Student: How does an antibody grip a site that mixes arginines, acidic residues and exposed leucines? The target is an archaeal YhbY family RNA-binding protein.

Target: MENLRKRLNTSKPSVRIGKAGTDNIIEEIKRQLEDNGLIKIRVLKAARSERSTGEIAKEVADATNSEIIQIVGNSFGLLRRRRSLHTR

Starting Fv: VH: QVQLVQSGAEVKKPGSSVKVSCKASGGSIVGNYIGWVRQAPGQGLEWVGSVDVFDGKTNYARKFQGRVTITADKSSNIAYMELTSLRFEDTAVYYCARLMVKYDNAEDKVRLKGINVWGQGTTVTVSS VL: QSALTQPPSASGSPGQSVTISCTGTYNDVGYGDYVSWYQQHAGKVPKLMIFEVDRRRSGVPDRFSGSKSGNTASLTVSGLQAEDEADYYCSSYDYSTGNLVFGGGTKLTVL

The two are predicted to dock like this:
């Protein structure tokens, strides 16, 4: 877990949430989680007028069935959940 | 969005070495694992090894252990594969590959799920 | 040479179904769910078709499907079309080494 947070801290965000909100980006976030296992998302000022970064992070995590592993300033990291149906 | 661009074709003599570069553009550096796969003429795909671009940790297929060195430059997002003591059977197309990964927190391991992006390939010909 | 065993060739007529097998060991195909399939047309780079045993990559037609049982994974191509003629490779994560391993490849011919 701490190693993953270090990766997030030193990485550029790959997705940014602006005034258009989250609707257009959910499939892209799912695709990046699928490919990379991990994603860093930046929340721009225009997206935060009515909701905090934390509230947006929860909404996105729920919509992508992923885990929030870090919220720092106006960015957050999501981790792809373990797929249990194919393991013993 | 990730693209992988490799260095140009090489003609080498037996006993020499080759170093192939792979520059990644686009995509996230988070979860940035680069693999190398080769394909001899008329033959199948063969795994060479991988590098975690974030920390430089490598894992080599047993067949190449001792002859291959895979490195990465995190700041430039370039990975390299160097193969030494070249033989005629090393003649192949060498692909770099962006790996799909899953983080296994319970065992503190990274699992490789497959290859989602391929470089264009670099032909290495070993000829006397 | 290959760690996973595939038939060297397979064939079918247009509209038929063909299944390509991929047999590994407990430590790779059998243990986990990181089996993937690649299509390679002559002179082209490989393309990811199926990952995690049975998940189609975006843009891959639904006539391509994957499954596994025990140490054997399978790729099924239904409704064969001429463009499906290519080489097909399976791959698996090998839990004993942490590397990927590949099958030897199957040349699919559409008759």
């Amino acid at each position: 877990m701490e190693n993953l947070r270090k990766r997030l801290n030193t990485s550029k965000p790959s997705v940014r949430i602006g005034k258009a909100g989250t609707d257009n980006i959910i499939e892209e976030i799912k695709r990046q989680l699928e490919d990379n296992g991990l994603i860093k998302i930046r929340v721009l000022k225009a997206a935060r007028s009515e909701r905090s970064t934390g509230e947006i992070a929860k909404e996105v995590a729920d919509a992508t069935n992923s885990e929030i592993i870090q919220i720092v300033g106006n960015s957050f990291g999501l981790l792809r959940r373990r797929r249990s149906l194919h393991t013993r | 969005q990730v693209q992988l661009v490799q260095s140009g074709a090489e003609v080498k003599k037996p006993g020499s070495s080759v170093k192939v570069s792979c520059k990644a553009s686009g995509g996230s550096i988070v979860g940035n694992y680069i693999g190398w796969v080769r394909q001899a003429p008329g033959q199948g795909l063969e795994w060479v090894g991988s590098v975690d671009v974030f920390d430089g940790k490598t894992n080599y297929a047993r067949k190449f252990q001792g002859r291959v060195t895979i490195t990465a430059d995190k700041s430039s997002n370039i990975a390299y594969m160097e193969l030494t003591s070249l033989r005629f059977e090393d003649t192949a197309v060498y692909y770099c590959a962006r790996l799909m990964v899953k983080y296994d927190n319970a065992e503190d391991k990274v699992r490789l799920k497959g290859i989602n992006v391929w470089g264009q390939g670099t032909t290495v010909t070993v000829s006397s | 040479q290959s760690a996973l065993t595939q038939p060297p060739s397979a064939s079918g007529s247009p509209g038929q179904s063909v299944t390509i097998s991929c047999t590994g060991t407990y430590n790779d195909v059998g243990y986990g769910d990181y089996v993937s399939w690649y299509q390679q047309h002559a002179g082209k780079v490989p393309k990811l078709m199926i990952f995690e045993v049975d998940r189609r990559r975006s843009g891959v037609p639904d006539r391509f499907s994957g499954s596994k049982s025990g140490n054997t994974a399978s790729l099924t191509v239904s409704g064969l079309q001429a463009e499906d003629e290519a080489d097909y490779y399976c791959s698996s994560y090998d839990y004993s080494t942490g590397n990927l391993v590949f099958g030897g490849g199957t040349k699919l011919t559409v008759l």

Tutor: It must reconcile opposite charges with nonpolar packing. Every structure and binding outcome here is computed, not measured. Numbering is sequential along each chain. HC and LC mark the antibody's heavy and light chains, and unmarked residues are the target's. Each variant is compared with the reference, the best design so far.

Student: What does HC Ser28Asp/Gly31Asp/Phe54Leu do? In CDR-H1, HC Ser28 and HC Gly31 graze Asn36, while HC Phe54 in CDR-H2 rests against Arg7.

Tutor: It is predicted to impair binding, and no reliable pose emerges. Losing an aromatic face beside arginine may matter, but so may the added acids.

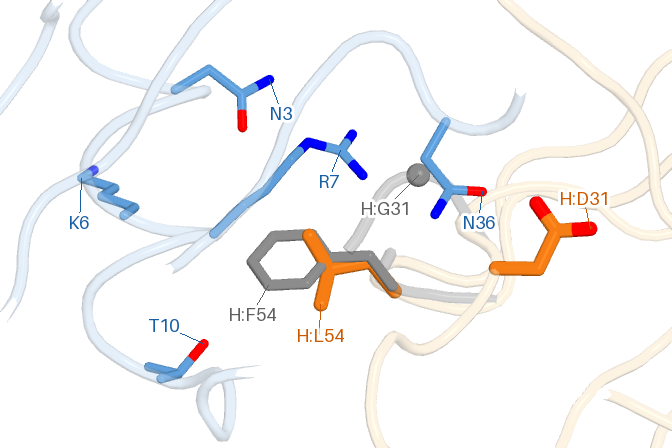
HC Phe54Leu and HC Gly31Asp overlaid on the reference pose near Lys6, Arg7 and Asn36, with old side chains gray, new ones orange and target residues blue. In every panel, a dashed line is a polar contact in that particular model; a bond that most other predictions lack is treated as absent in the text.

Student: And HC Leu99Arg with LC Arg57Glu? HC Leu99 in CDR-H3 brushes Asp35, and LC Arg57 in CDR-L2 forms a salt bridge with it.

Tutor: The pair is inferior by the score, with an uncertain pose. Glutamate could repel Asp35, though the new arginine may also fit poorly.

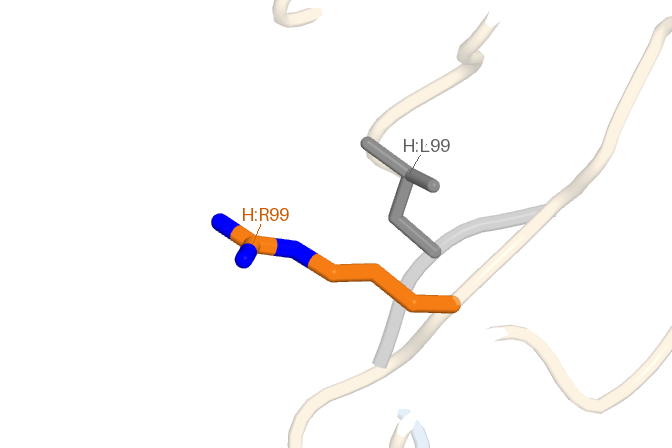
HC Leu99Arg overlaid on the reference pose, with no target residue close enough to draw.

Student: LC Tyr26Leu changes a CDR-L1 residue with no steady target contact. Does it matter?

Tutor: Predicted binding is about unchanged. Leucine makes no lasting contact either, and the salt bridge from LC Asp54 to Arg83 disappears without evident cost.

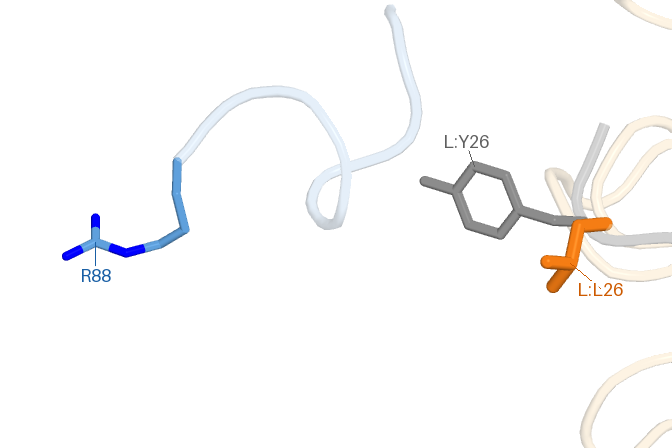
LC Tyr26Leu near Arg88.

Student: What about HC Leu99Asn/Asp104Phe with LC Arg55Gly? HC Leu99 brushes Asp35, HC Asp104 pairs with Arg82, and LC Arg55 pairs with Glu34 while lying near Arg80.

Tutor: They are level with the reference by the score. The pose shifts, and HC Phe104 settles against Leu4, Arg7, Gly37, Leu38 and Leu79. That packing may offset the lost salt bridges. The starting design remains the reference.

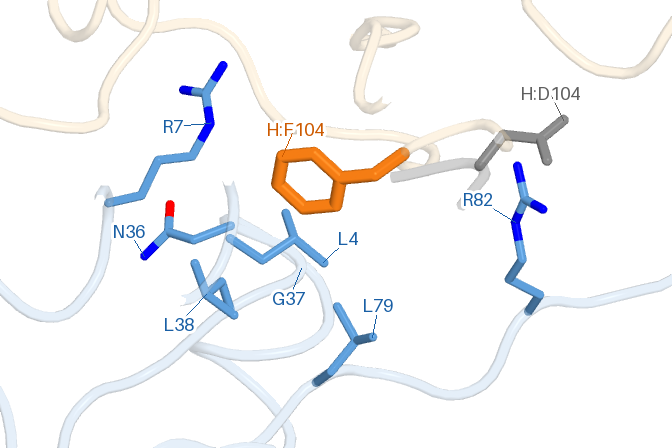
HC Asp104Phe among Leu4, Arg7, Leu38 and Leu79.

Student: HC Val101 in CDR-H3 touches Asn36 and makes a backbone hydrogen bond with Asp35. How does HC Val101Gln fare?

Tutor: It is predicted to impair binding, and the complex cannot be placed confidently. A long, flexible polar side chain may suit this spot less than a compact one.

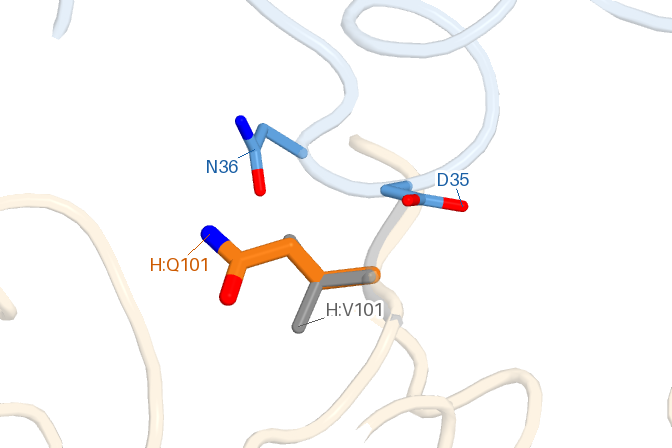
HC Val101Gln overlaid on the reference pose beside Asp35 and Asn36.

Student: And LC Asp54Asn/Arg55Lys? These CDR-L2 residues form salt bridges with Arg83 and Glu34, respectively.

Tutor: The score hardly moves. Both bridges go, but LC Asp33 picks up Arg83 and HC Lys102 hydrogen-bonds to the Arg81 backbone. This charged edge seems able to exchange partners.

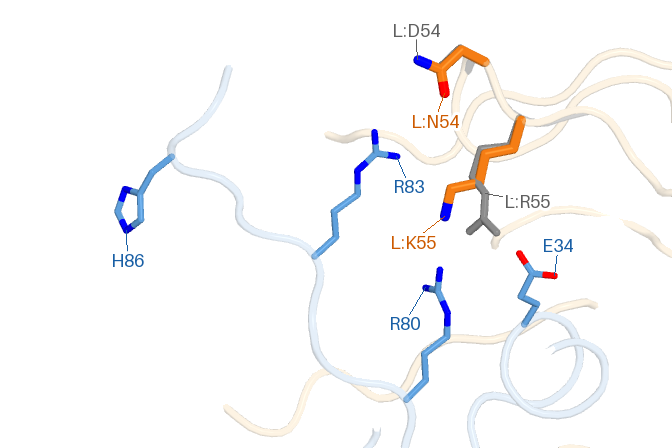
LC Asp54Asn/Arg55Lys near Glu34, Arg80 and Arg83.

Student: What happens with HC Val101Pro/Tyr103Phe? HC Val101 contacts Asp35 and Asn36, and HC Tyr103 lies on Leu4, Gly37, Leu38 and Leu79.

Tutor: This variant is predicted to improve binding and becomes the reference. Proline gives up the backbone hydrogen bond but stays against Asn36. Phenylalanine contacts Leu4, Arg7, Gly37 and Leu38, while HC Asn105 reaches Glu67 and Leu79. Proline may stiffen the loop, and shedding a hydroxyl may suit the leucines, but their contributions cannot be separated.

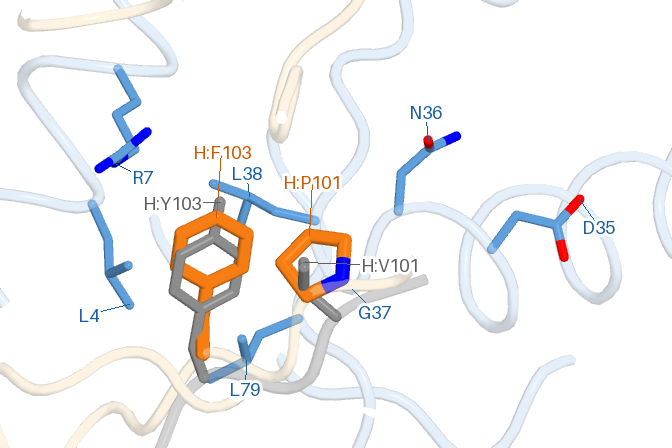
HC Val101Pro/Tyr103Phe with Leu4, Arg7, Asn36 and Leu38.

Student: Then HC Phe103Asp, replacing the ring that touches those leucines and Arg7?

Tutor: It is far inferior by the score and yields no dependable pose. Despite the nearby arginine, a small charged group is probably a poor cover for this largely nonpolar patch.

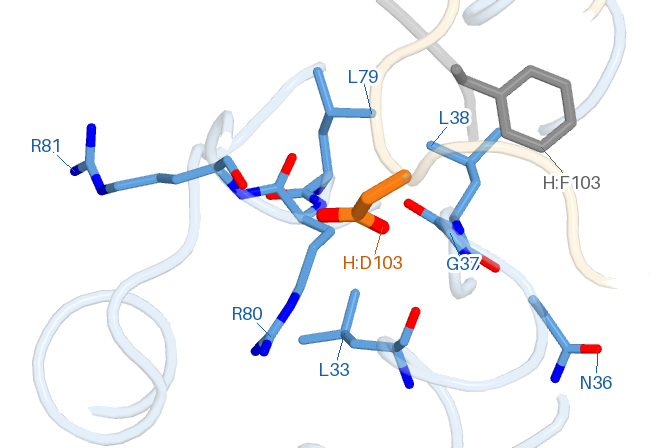
HC Phe103Asp overlaid on the reference pose near Gly37, Leu38 and Leu79.

Student: What of HC Asp52Ser/Met100Leu with LC Phe51Trp? HC Asp52 pairs with Arg7, while HC Met100 and the framework residue LC Phe51 press against Glu34.

Tutor: Together they are predicted to impair binding severely, leaving the pose unresolved. The missing salt bridge or crowding around Glu34 could be responsible.

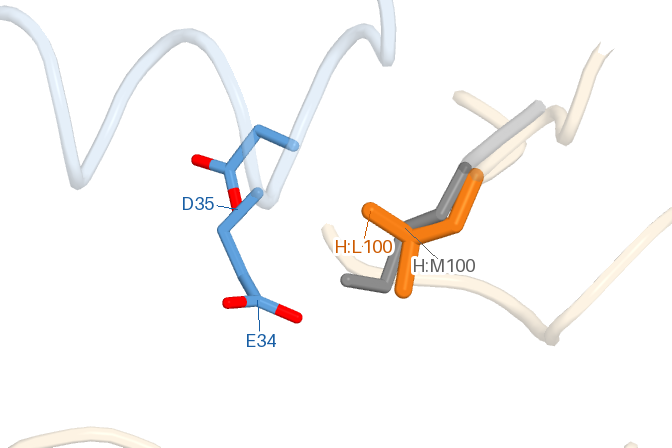
HC Met100Leu overlaid on the reference pose beside Glu34 and Asp35.

Student: And HC Arg98Gln/Phe103Ser/Asn116Glu? HC Arg98 hydrogen-bonds to Asn36, HC Phe103 covers the leucines, and HC Asn116 skims Asp35.

Tutor: By the score it is greatly inferior, without a trustworthy pose. Losing the ring is a plausible cause, given the aspartate result, but the other mutations also make the surface facing Asp35 and Asn36 more negative.

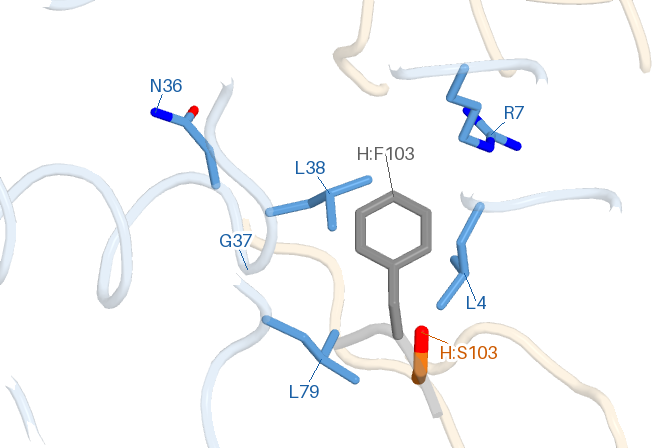
HC Phe103Ser overlaid on the reference pose near Leu4, Arg7 and Leu38.

Student: How about HC Phe54Glu/Lys113Tyr? HC Phe54 lies against Lys6 and Arg7, and HC Lys113 in CDR-H3 engages both the side chain and backbone of Glu34.

Tutor: These are predicted to impair binding sharply, and no convincing pose results. Glutamate matches the nearby charges but may not replace the ring's packing. The bulky tyrosine could also be at fault.

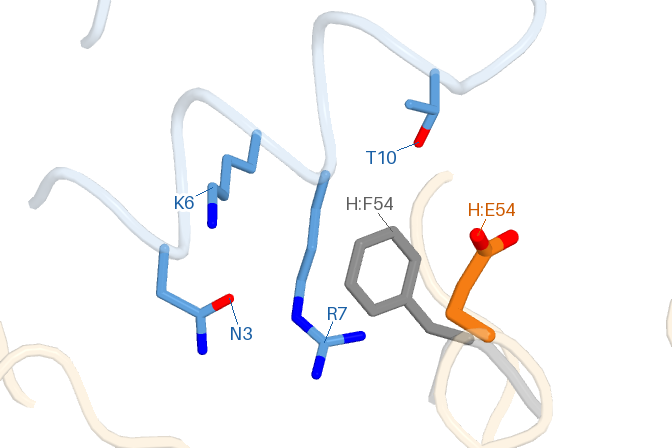
HC Phe54Glu near Asn3, Lys6, Arg7 and Thr10.

Student: HC Lys102 hydrogen-bonds to the Arg80 backbone. What does HC Lys102Tyr do?

Tutor: It is superior by the score and is carried forward. Tyrosine lies against Arg81 and Arg82 and hydrogen-bonds to the Arg82 backbone. It likely helps by offering these arginines an aromatic face in place of another positive charge.

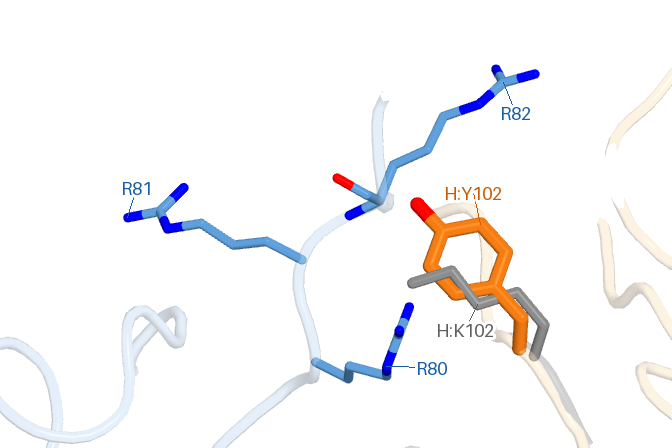
HC Lys102Tyr beside Arg80, Arg81 and Arg82.

Student: And LC Glu52Gln/Asp54Trp? LC Glu52 forms salt bridges with Arg80 and Arg83, and LC Asp54 with Arg83.

Tutor: The variant is predicted to impair binding. Glutamine only grazes Glu34, and tryptophan rests on Arg88. Since an earlier variant tolerates losing the charge of LC Asp54, LC Glu52 may be the more important acid, although tryptophan's bulk could contribute.

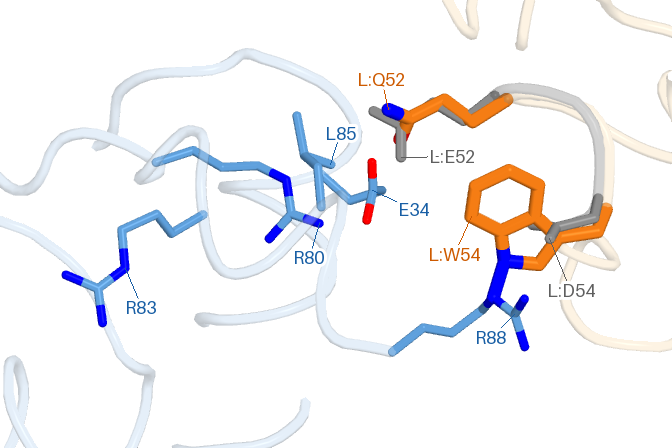
LC Glu52Gln/Asp54Trp near Glu34, Arg80, Arg83 and Arg88.

Student: In this reference, HC Met100 sits against Asp35. What about HC Met100Val?

Tutor: It is far inferior by the score. Valine still touches Asp35, so the contacts do not explain the drop. Its short, branched shape may suit the loop poorly.

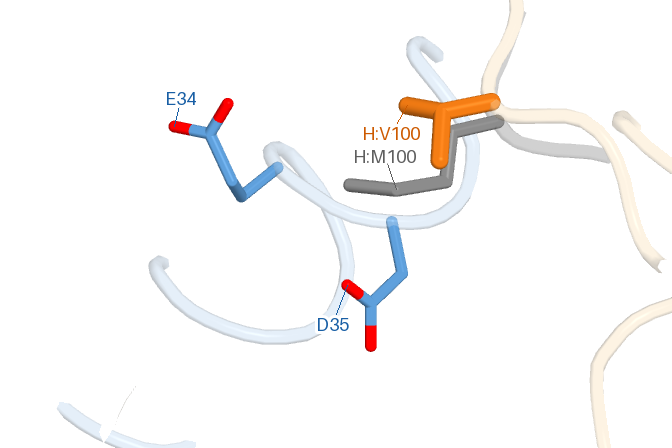
HC Met100Val beside Glu34 and Asp35.

Student: How does HC Tyr33Phe/Val110Thr/Lys113Glu fare? HC Tyr33 hydrogen-bonds to Arg7, HC Val110 has no steady contact, and HC Lys113 pairs with Glu34 but lies near Arg80.

Tutor: It is predicted to improve binding and becomes the reference. HC Glu113 forms salt bridges with Arg80 and Arg82, and LC Asp33, LC Tyr34 and LC Glu52 gain contacts with Arg82. The new phenylalanine only brushes Arg7, and threonine makes no steady contact. Turning repulsion into attraction is a plausible explanation, though no variant isolates it.

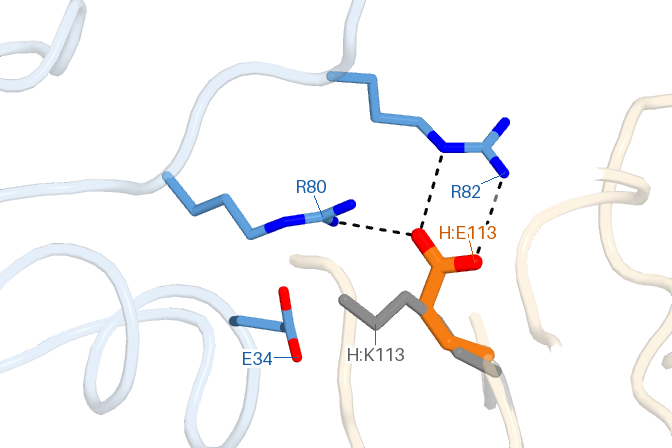
HC Lys113Glu with Glu34, Arg80 and Arg82.

Student: And HC Arg98Tyr/Leu99Phe? HC Arg98 hydrogen-bonds to Asn36, and HC Leu99 grazes Asp35.

Tutor: The pair is predicted to impair binding greatly, with no reliable pose. Arginine's hydrogen bond may be missed, or two rings may crowd the base of CDR-H3.

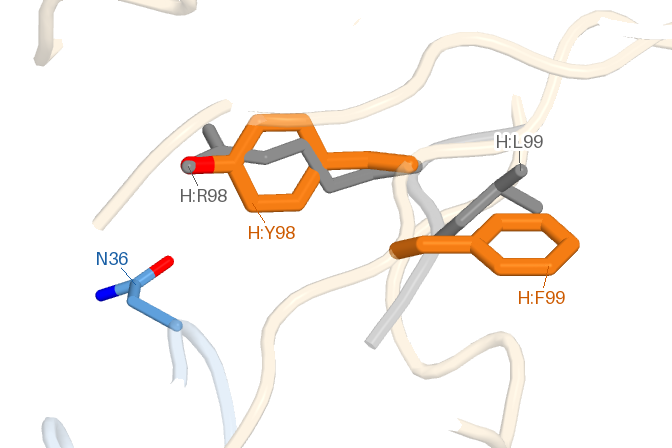
HC Arg98Tyr/Leu99Phe overlaid on the reference pose near Asn36.

Student: Which design is best overall?

Tutor: The one carrying HC Tyr33Phe/Val101Pro/Lys102Tyr/Tyr103Phe/Val110Thr/Lys113Glu. It is far superior to the start by the score, and its predicted interface is confident.

Final Fv: VH: QVQLVQSGAEVKKPGSSVKVSCKASGGSIVGNFIGWVRQAPGQGLEWVGSVDVFDGKTNYARKFQGRVTITADKSSNIAYMELTSLRFEDTAVYYCARLMPYFDNAEDKTRLEGINVWGQGTTVTVSS VL: QSALTQPPSASGSPGQSVTISCTGTYNDVGYGDYVSWYQQHAGKVPKLMIFEVDRRRSGVPDRFSGSKSGNTASLTVSGLQAEDEADYYCSSYDYSTGNLVFGGGTKLTVL

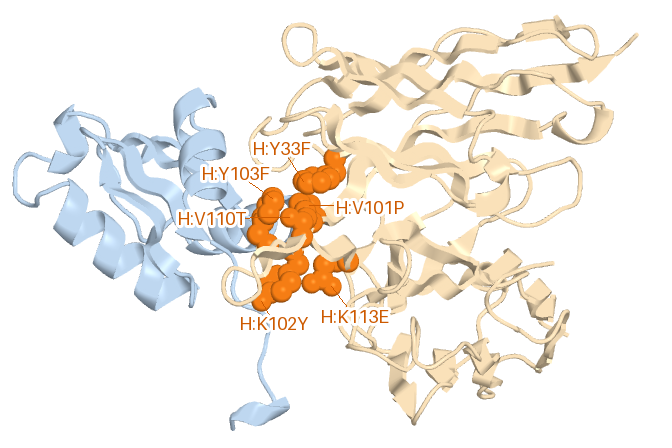
The final complex, with the target pale blue, the binder pale orange and side chains that differ from the start as orange spheres.

Student: So what does this target want from a binder?

Tutor: The predictions favor an interface centered on CDR-H3. Phenylalanine at HC 103 covers Leu4, Leu38 and Leu79, a compact residue such as proline at HC 101 meets Asn36, and methionine at HC 100 lies beside Glu34 and Asp35. The loop from Arg80 to Arg83 suits tyrosine at HC 102 and, less certainly, acids at HC 113 and LC 52.

They also favor keeping HC Asp52 and HC Phe54 at Arg7, HC Arg98 at Asn36 and LC Arg57 at Asp35, though these change only alongside other mutations. They disfavor small polar or charged residues at HC 103, glutamine at HC 101, valine at HC 100, and neutralizing LC 52 while adding bulk at LC 54.